Q: Which surface of the target does this nanobody cover? The target is a SAM domain-containing protein from teleost fish.

Target sequence: MGHSCDISRMHCGIFVSKRVSLWSVEDVFEWVKDQFPAHTSMLHTAIIQHAISGRALLRLKDYHLEVLGVESEQQQKEILQDLLLLRVQEEINELSDICSATSAGL

Starting nanobody: QLQLVESGGGLVQAGGSLRLSCTASGSAVNMGWFRQGPGKEREFVAVIEVGNGGAYYVDSVKGRFTISRDNAKNTLYLQMNSLKSEDTAVYYCAAKQDPDGVYFAYWGKGTRVTVSS

Predicted starting complex, target first:
């Protein structure tokens, strides 16, 4: 939770995005659509067909991407890099929550 | 492990309706319907997400098929209306037991649907 105060949310606290581990299949679909607009509809459709929620998204590997229809090694690499960034941000958010809770309790 | 038992298949005239059922032996997170037509690979039909009830369909069945779930009975349904000959297939129920799973891990034995022209 290192997010700065966001005017659009108008709270004096930290603005918090929905945790990836809580993303529904629709949330994942929208993220993939925004993040990979140049990819074919096959990837976007595969998220739905395999019911890939946020928790499953965080576990995707290159062999999963091949089964999901991403056969290009270059496209797989690009997707996996963005997934790595997503996982790093999720881990940072988890650590931020832990640090905030610990500081409040001490 | 989780067992899935489908029922409701049969012979129906084009334009007709059928309702498929799938009873799970335990709680499942995401459940869905797949089908395999003669000489074809198994294909996705519909899925329903547990919790929020989100339902998703292959384009060819949108507006004609409705997936739903009765959580109290651990039963998944597929209401199939305006059936076409291309809907002829063995319909399989599938489930994830773990929201972290990438693949559907549990499958029923299937129920046959034949749509006559």
């Amino acid at each position: 939770m290192g997010h700065s105060c966001d005017i659009s949310r108008m709270h004096c606290g930290i603005f918090v995005s929905k945790r990836v581990s809580l993303w529904s299949v629709e949330d994942v679909f929208e993220w993939v659509k925004d993040q990979f607009p140049a990819h074919t509809s096959m990837l976007h459709t595969a998220i739905i067909q395999h019911a890939i929620s946020g928790r499953a998204l965080l576990r995707l590997k290159d062999y999963h991407l091949e089964v999901l229809g991403v056969e290009s090694e270059q496209q797989q690499k690009e997707i996996l890099q963005d997934l790595l960034l997503l996982r790093v941000q999720e881990e940072i958010n988890e650590l931020s929550d832990i640090c905030s809770a610990t500081s409040a309790g001490l | 492990q989780l067992q899935l038992v489908e029922s409701g298949g049969g012979l129906v005239q084009a334009g007709g309706s059928l309702r498929l059922s799938c009873t799970a032996s335990g709680s499942a997170v995401n459940m869905g319907w797949f089908r395999q037509g003669p000489g074809k690979e198994r294909e996705f039909v519909a899925v329903i997400e547990v919790g929020n009830g989100g339902a998703y369909y292959v384009d060819s069945v949108k507006g004609r098929f409705t997936i739903s779930r009765d959580n109290a009975k651990n039963t998944l349904y597929l209401q199939m209306n305006s059936l076409k000959s291309e809907d002829t297939a063995v319909y399989y129920c599938a489930a994830k037991q773990d929201p972290d799973g990438v693949y559907f891990a549990y499958w029923g034995k299937g129920t046959r649907v034949t749509v006559s022209s």

A: Numbering sequentially along each chain, without an antibody scheme, it covers helices and loops at target Ser24 to Glu26, Ile48 to Ala51, and Arg55 to Val67. The patch mixes hydrophobic side chains with histidines and arginines. Every structure here, and every gain, loss or tie, is computed rather than measured.

Q: What does Asp100Gln do in the binder?

A: Predicted affinity is lower. Asp100 lies against target Arg55 and Arg59, forming a salt bridge with Arg55. The mutant cannot be placed reliably, plausibly because neutral glutamine gives up that charge pairing.

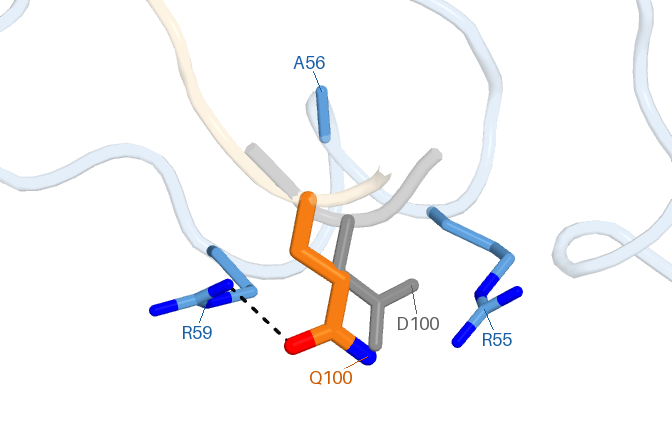
Asp100Gln beside target Arg55 and Arg59, with the old side chain gray, the new one orange and target residues blue. In every panel, a dashed line is a polar contact in that particular model; the text counts only contacts that most of the models share.

Q: And Val102Tyr?

A: It is expected to hurt badly. Val102 nestles against target Leu60 and His64, where a tyrosine ring may be too bulky. No dependable complex emerges to confirm that.

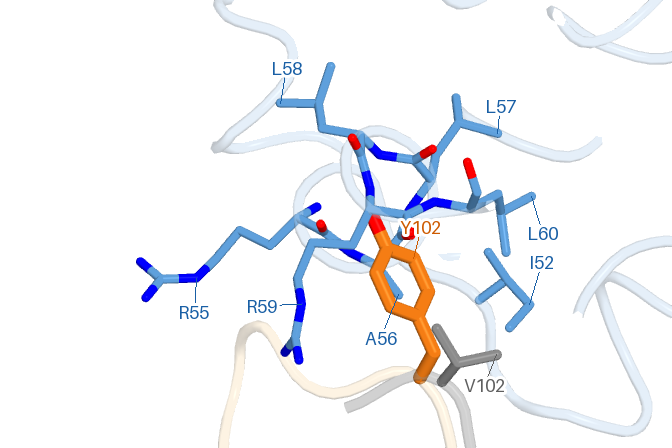
Val102Tyr overlaid on the earlier complex, near target Ala56, Arg59 and Leu60.

Q: What about Phe104Trp?

A: Predicted affinity is about the same, so the start remains the running best. Phe104 touches target His50 and Ala51. Tryptophan keeps Ala51 and hydrogen-bonds to the Gln49 backbone, but loses His50, while binder Asn30 loses Ala51. These changes may cancel.

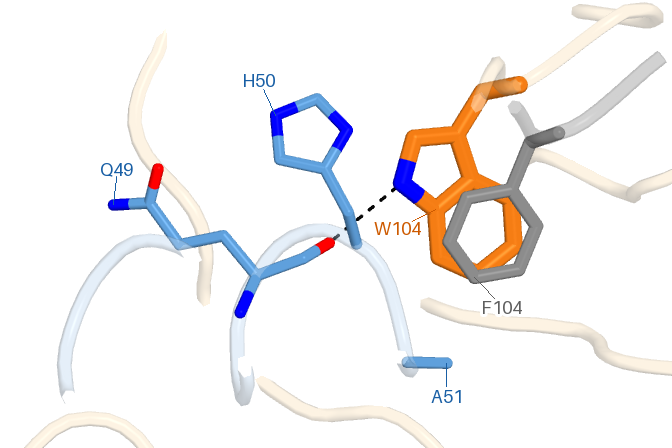
Phe104Trp beside target Gln49, His50 and Ala51.

Q: Suppose Phe104Trp comes with Tyr103Phe?

A: The pair is computed to be favorable and becomes the running best. Tyr103 contacts target His64 and Val67; phenylalanine adds His50 and Leu68. Trp104 bonds to the Gln49 backbone while retaining His50 and Ala51, though binder Asp100 loses some packing against Arg55. Since Phe104Trp alone is neutral, removing the hydroxyl probably helps the ring at 103 settle into its largely nonpolar site, perhaps with tryptophan's assistance.

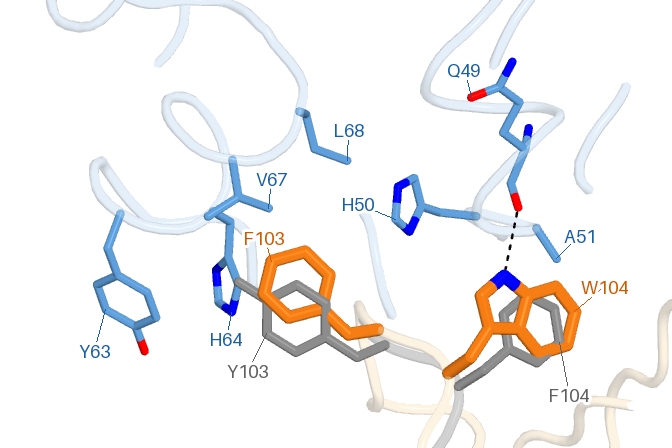
Tyr103Phe and Phe104Trp with target Gln49, His50, His64, Val67 and Leu68.

Q: From there, how does Val102Ser fare?

A: This mutant is much less likely to bind, by the model, and has no clear placement. Small, polar serine probably cannot replace valine's hydrophobic contact with target Leu60 and His64.

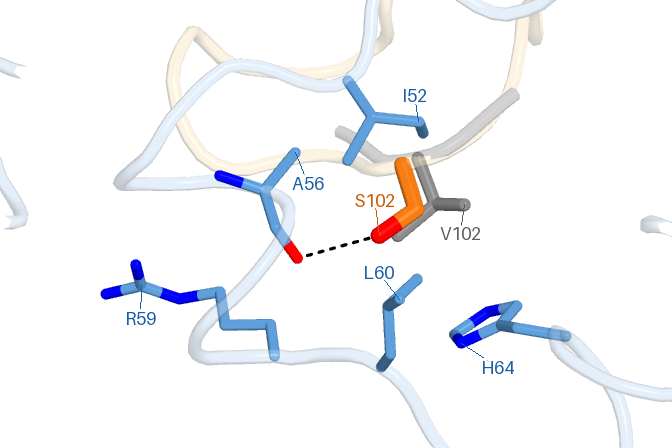
Val102Ser near target Ala56, Leu60 and His64.

Q: What of Asn30His with Phe103Pro?

A: Predicted affinity is far lower. Asn30 rests on target Ala51, and Phe103 on His50, His64, Val67 and Leu68; their replacements' contacts are uncertain. Proline removes the aromatic ring and constrains the backbone, a likely cost, but histidine may contribute too.

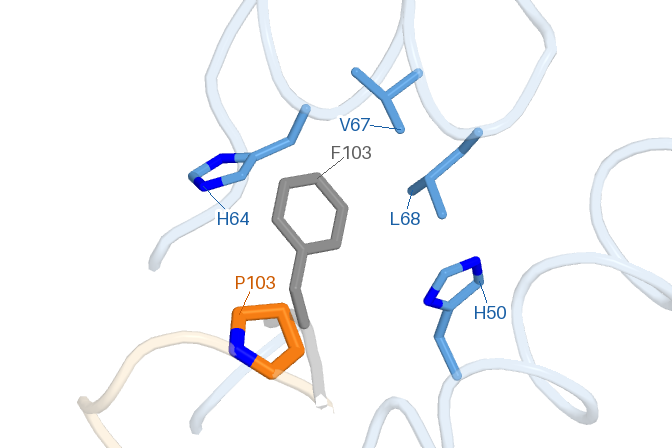
Phe103Pro overlaid on the earlier complex, with target His50, His64, Val67 and Leu68.

Q: And Tyr56Val with Val102Leu?

A: They are computed to be strongly unfavorable, leaving the binding geometry unresolved. Tyr56 covers target Val25 and Ile48 and hydrogen-bonds to the Glu26 backbone. Valine may fall short there, or leucine may crowd the site at Leu60 and His64.

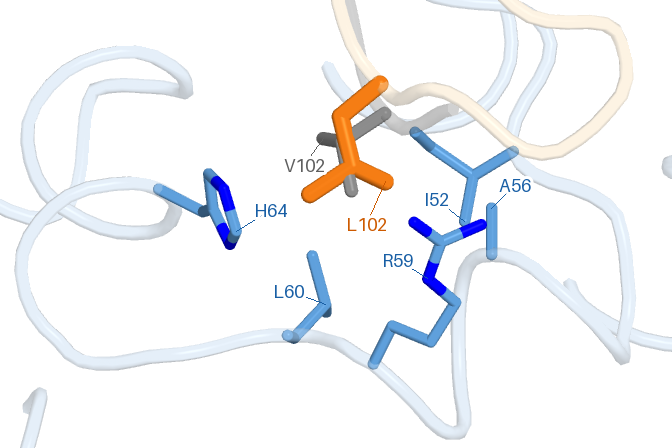
Val102Leu among target Ile52, Ala56, Leu60 and His64.

Q: How about Glu49Asn plus Lys96Asn?

A: Binding becomes far less likely, by the model. Glu49 touches target Ser24 and Val25, bonding to the latter's backbone, while Lys96 bonds to the backbones of His50 and Ala51. The shorter asparagines may not span those gaps, although the mutant's structure is too uncertain to tell.

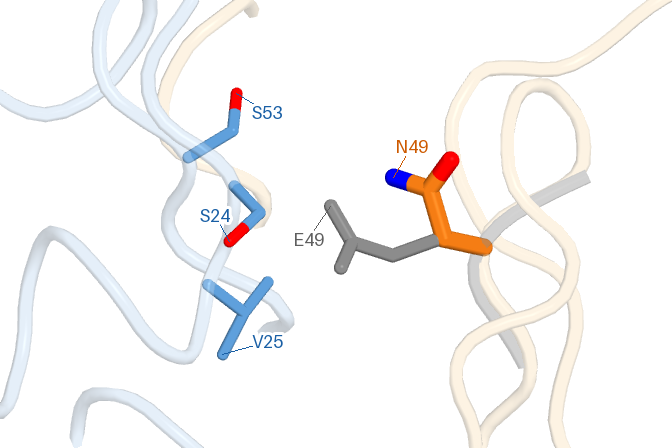
Glu49Asn overlaid on the earlier complex, near target Ser24, Val25 and Ser53.

Q: What happens with Val47Tyr?

A: It is expected to hurt greatly. Val47 only grazes target Ile48 and Ala51, yet tyrosine yields no convincing complex. A light contact apparently need not mean room for a large ring.

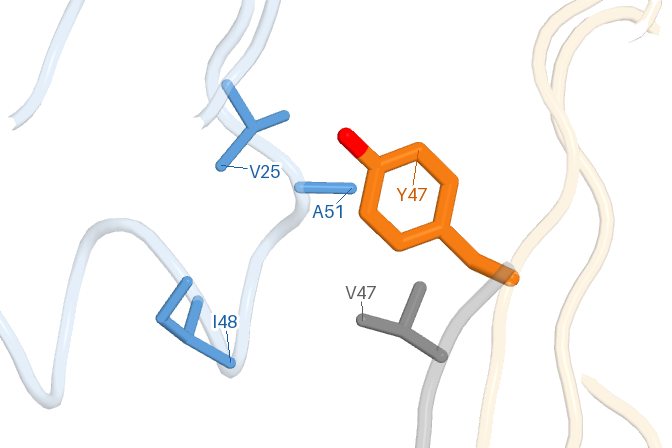
Val47Tyr near target Val25, Ile48 and Ala51.

Q: And Lys96Glu with Asp100Ser?

A: Predicted affinity is much lower, with no trustworthy arrangement on the target. Glutamate cannot donate lysine's hydrogen bonds to the His50 and Ala51 backbones, and serine cannot form the salt bridges Asp100 now makes with Arg55 and Arg59. Either loss could matter.

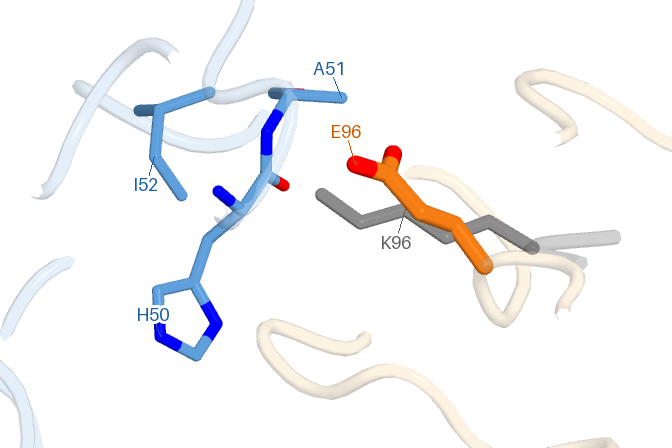
Lys96Glu overlaid on the earlier complex, beside target His50, Ala51 and Ile52.

Q: What about Val102Phe with Trp104Phe?

A: This combination is computed to be very unfavorable, and its contacts cannot be assigned. Phenylalanine at 102 may strain valine's site by target Leu60 and His64, while at 104 it lacks tryptophan's donor for the Gln49 backbone.

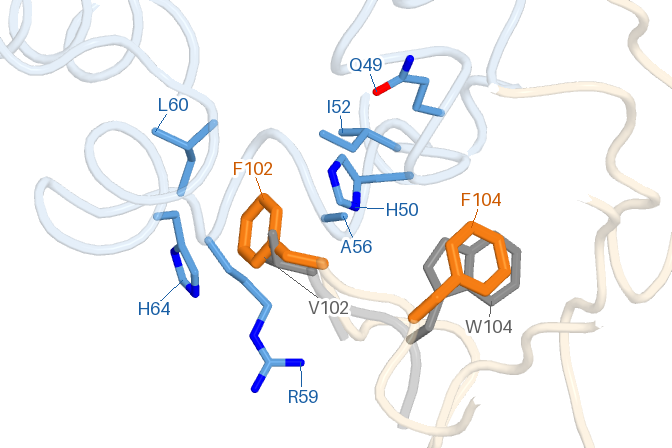
Val102Phe and Trp104Phe with target Gln49, His50, Leu60 and His64.

Q: And Val102Phe with Phe103Glu?

A: Predicted affinity is lower than for the running best. Here Phe102 does fit, keeping target Leu60 and His64 and adding Ile52, Ala56 and a bond from its own backbone to His50. Binder Asp98 also gains a salt bridge to Arg59. But Glu103 holds none of phenylalanine's contacts, and binder Trp104 loses His50, among other losses that seem to outweigh the gains.

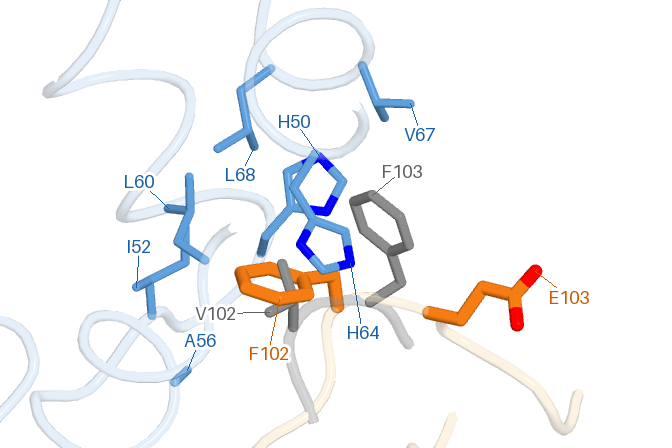
Val102Phe and Phe103Glu with target His50, Leu60, His64, Val67 and Leu68.

Q: What do Ala28Thr and Gly101Ala do together?

A: Predicted affinity is much higher, making this the running best. The contacts do not explain it. Before and after, position 28 has no lasting target contact and 101 just brushes target Ala56; binder Tyr56 even loses its bond to Glu26. Alanine might stiffen the binding loop, but neither mutation can be credited separately.

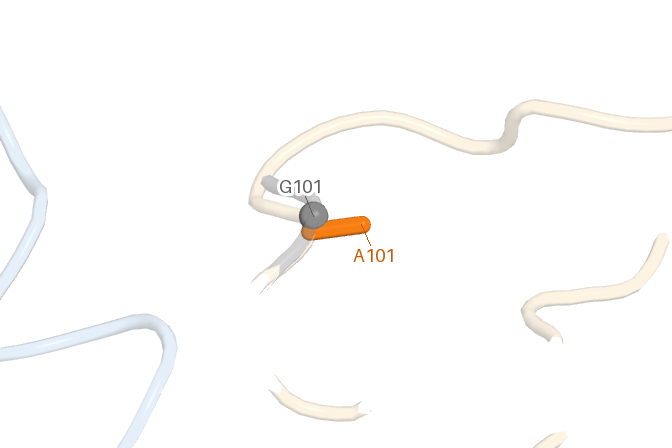
Gly101Ala, with no target residue near enough to be drawn.

Q: How does Phe103Asp with Trp104Phe compare?

A: The pair is expected to hurt severely. Phe103 sits against target His64, Val67 and Leu68, whereas aspartate only skims His50 and His64. Phe104 keeps His50 and Ala51 but drops the Gln49 bond. Binder Tyr56 regains its Glu26 bond, apparently too little compensation. As with glutamate, a charge at 103 seems ill suited to this patch.

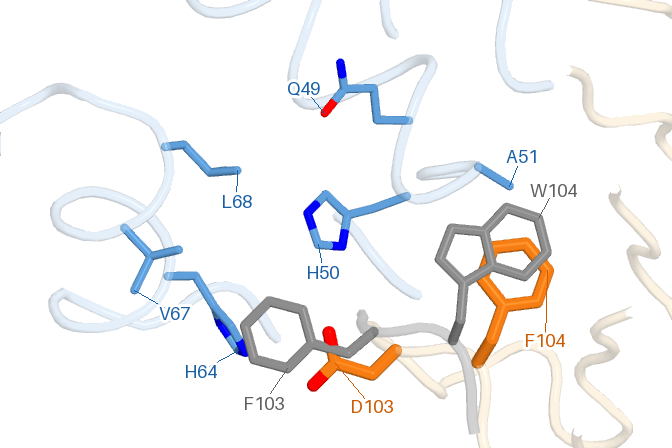
Phe103Asp and Trp104Phe with target Gln49, His50, His64, Val67 and Leu68.

Q: And Asn30Ala?

A: It is expected to help, and is carried forward. Asparagine presses against target Ala51, while alanine hardly reaches it, so added contact is not the reason. Removing a polar group from beside a nonpolar residue may lessen the cost of shedding water.

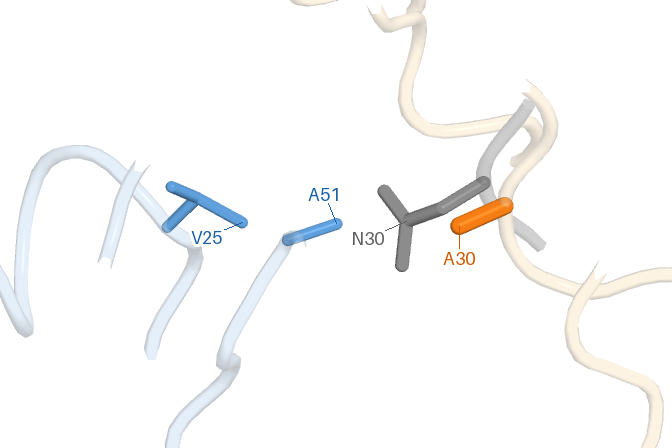
Asn30Ala near target Val25 and Ala51.

Q: What about Val47Ile with Tyr56Arg?

A: Predicted affinity is essentially unchanged, so the running best stays. Isoleucine firms up valine's faint contact with target Ala51. Arg56 keeps Ile48 and forms a salt bridge with Glu26, but loses tyrosine's contact with Val25, perhaps an even trade.

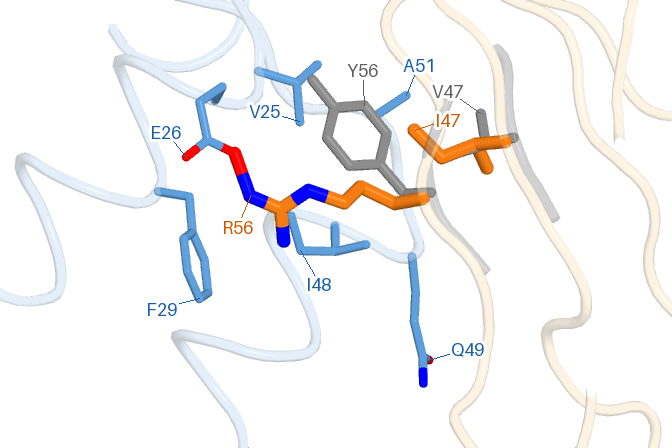
Val47Ile and Tyr56Arg with target Val25, Glu26, Ile48 and Ala51.

Q: Which design is best overall?

A: The one carrying Ala28Thr, Asn30Ala, Gly101Ala, Tyr103Phe and Phe104Trp. Its predicted affinity is far higher than the start's, and its interface is modelled with confidence.

Final sequence: QLQLVESGGGLVQAGGSLRLSCTASGSTVAMGWFRQGPGKEREFVAVIEVGNGGAYYVDSVKGRFTISRDNAKNTLYLQMNSLKSEDTAVYYCAAKQDPDAVFWAYWGKGTRVTVSS

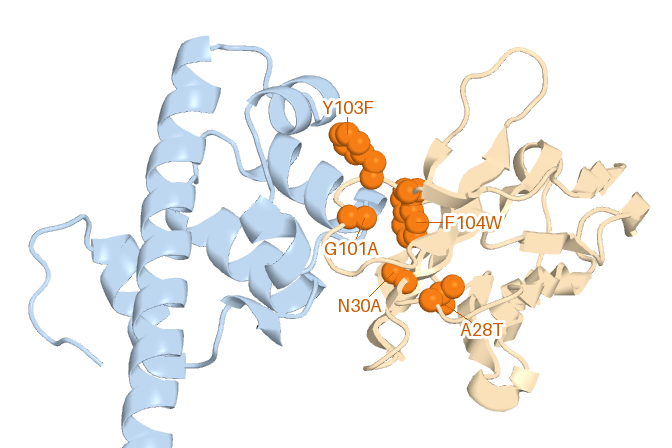
The final complex, with the target pale blue, the binder pale orange and side chains that differ from the start as orange spheres.

Q: So what does this target want from a binder?

A: The predictions favor a hydrophobic run in the binder: compact Val102 against target Ala56, Arg59, Leu60 and His64; Phe103 against His50, His64, Val67 and Leu68; and Trp104 over His50 and Ala51, bonded to the Gln49 backbone. They also favor an acidic residue at 100 facing Arg55 and Arg59, and keeping the long side chains of Glu49 and Lys96, which reach the target backbone. Binder Phe44 and Tyr56 add aromatic packing around target Ile48, though arginine at 56 is tolerated alongside Ile47. Alanine is preferred at 30, as is Thr28 paired with Ala101.

They disfavor tyrosine at 47, neutralizing Asp100, and serine or tyrosine at 102. Every mutant with leucine or phenylalanine at 102, or with proline or an acid at 103, also has lower predicted affinity, although each carries a second mutation that may share the blame.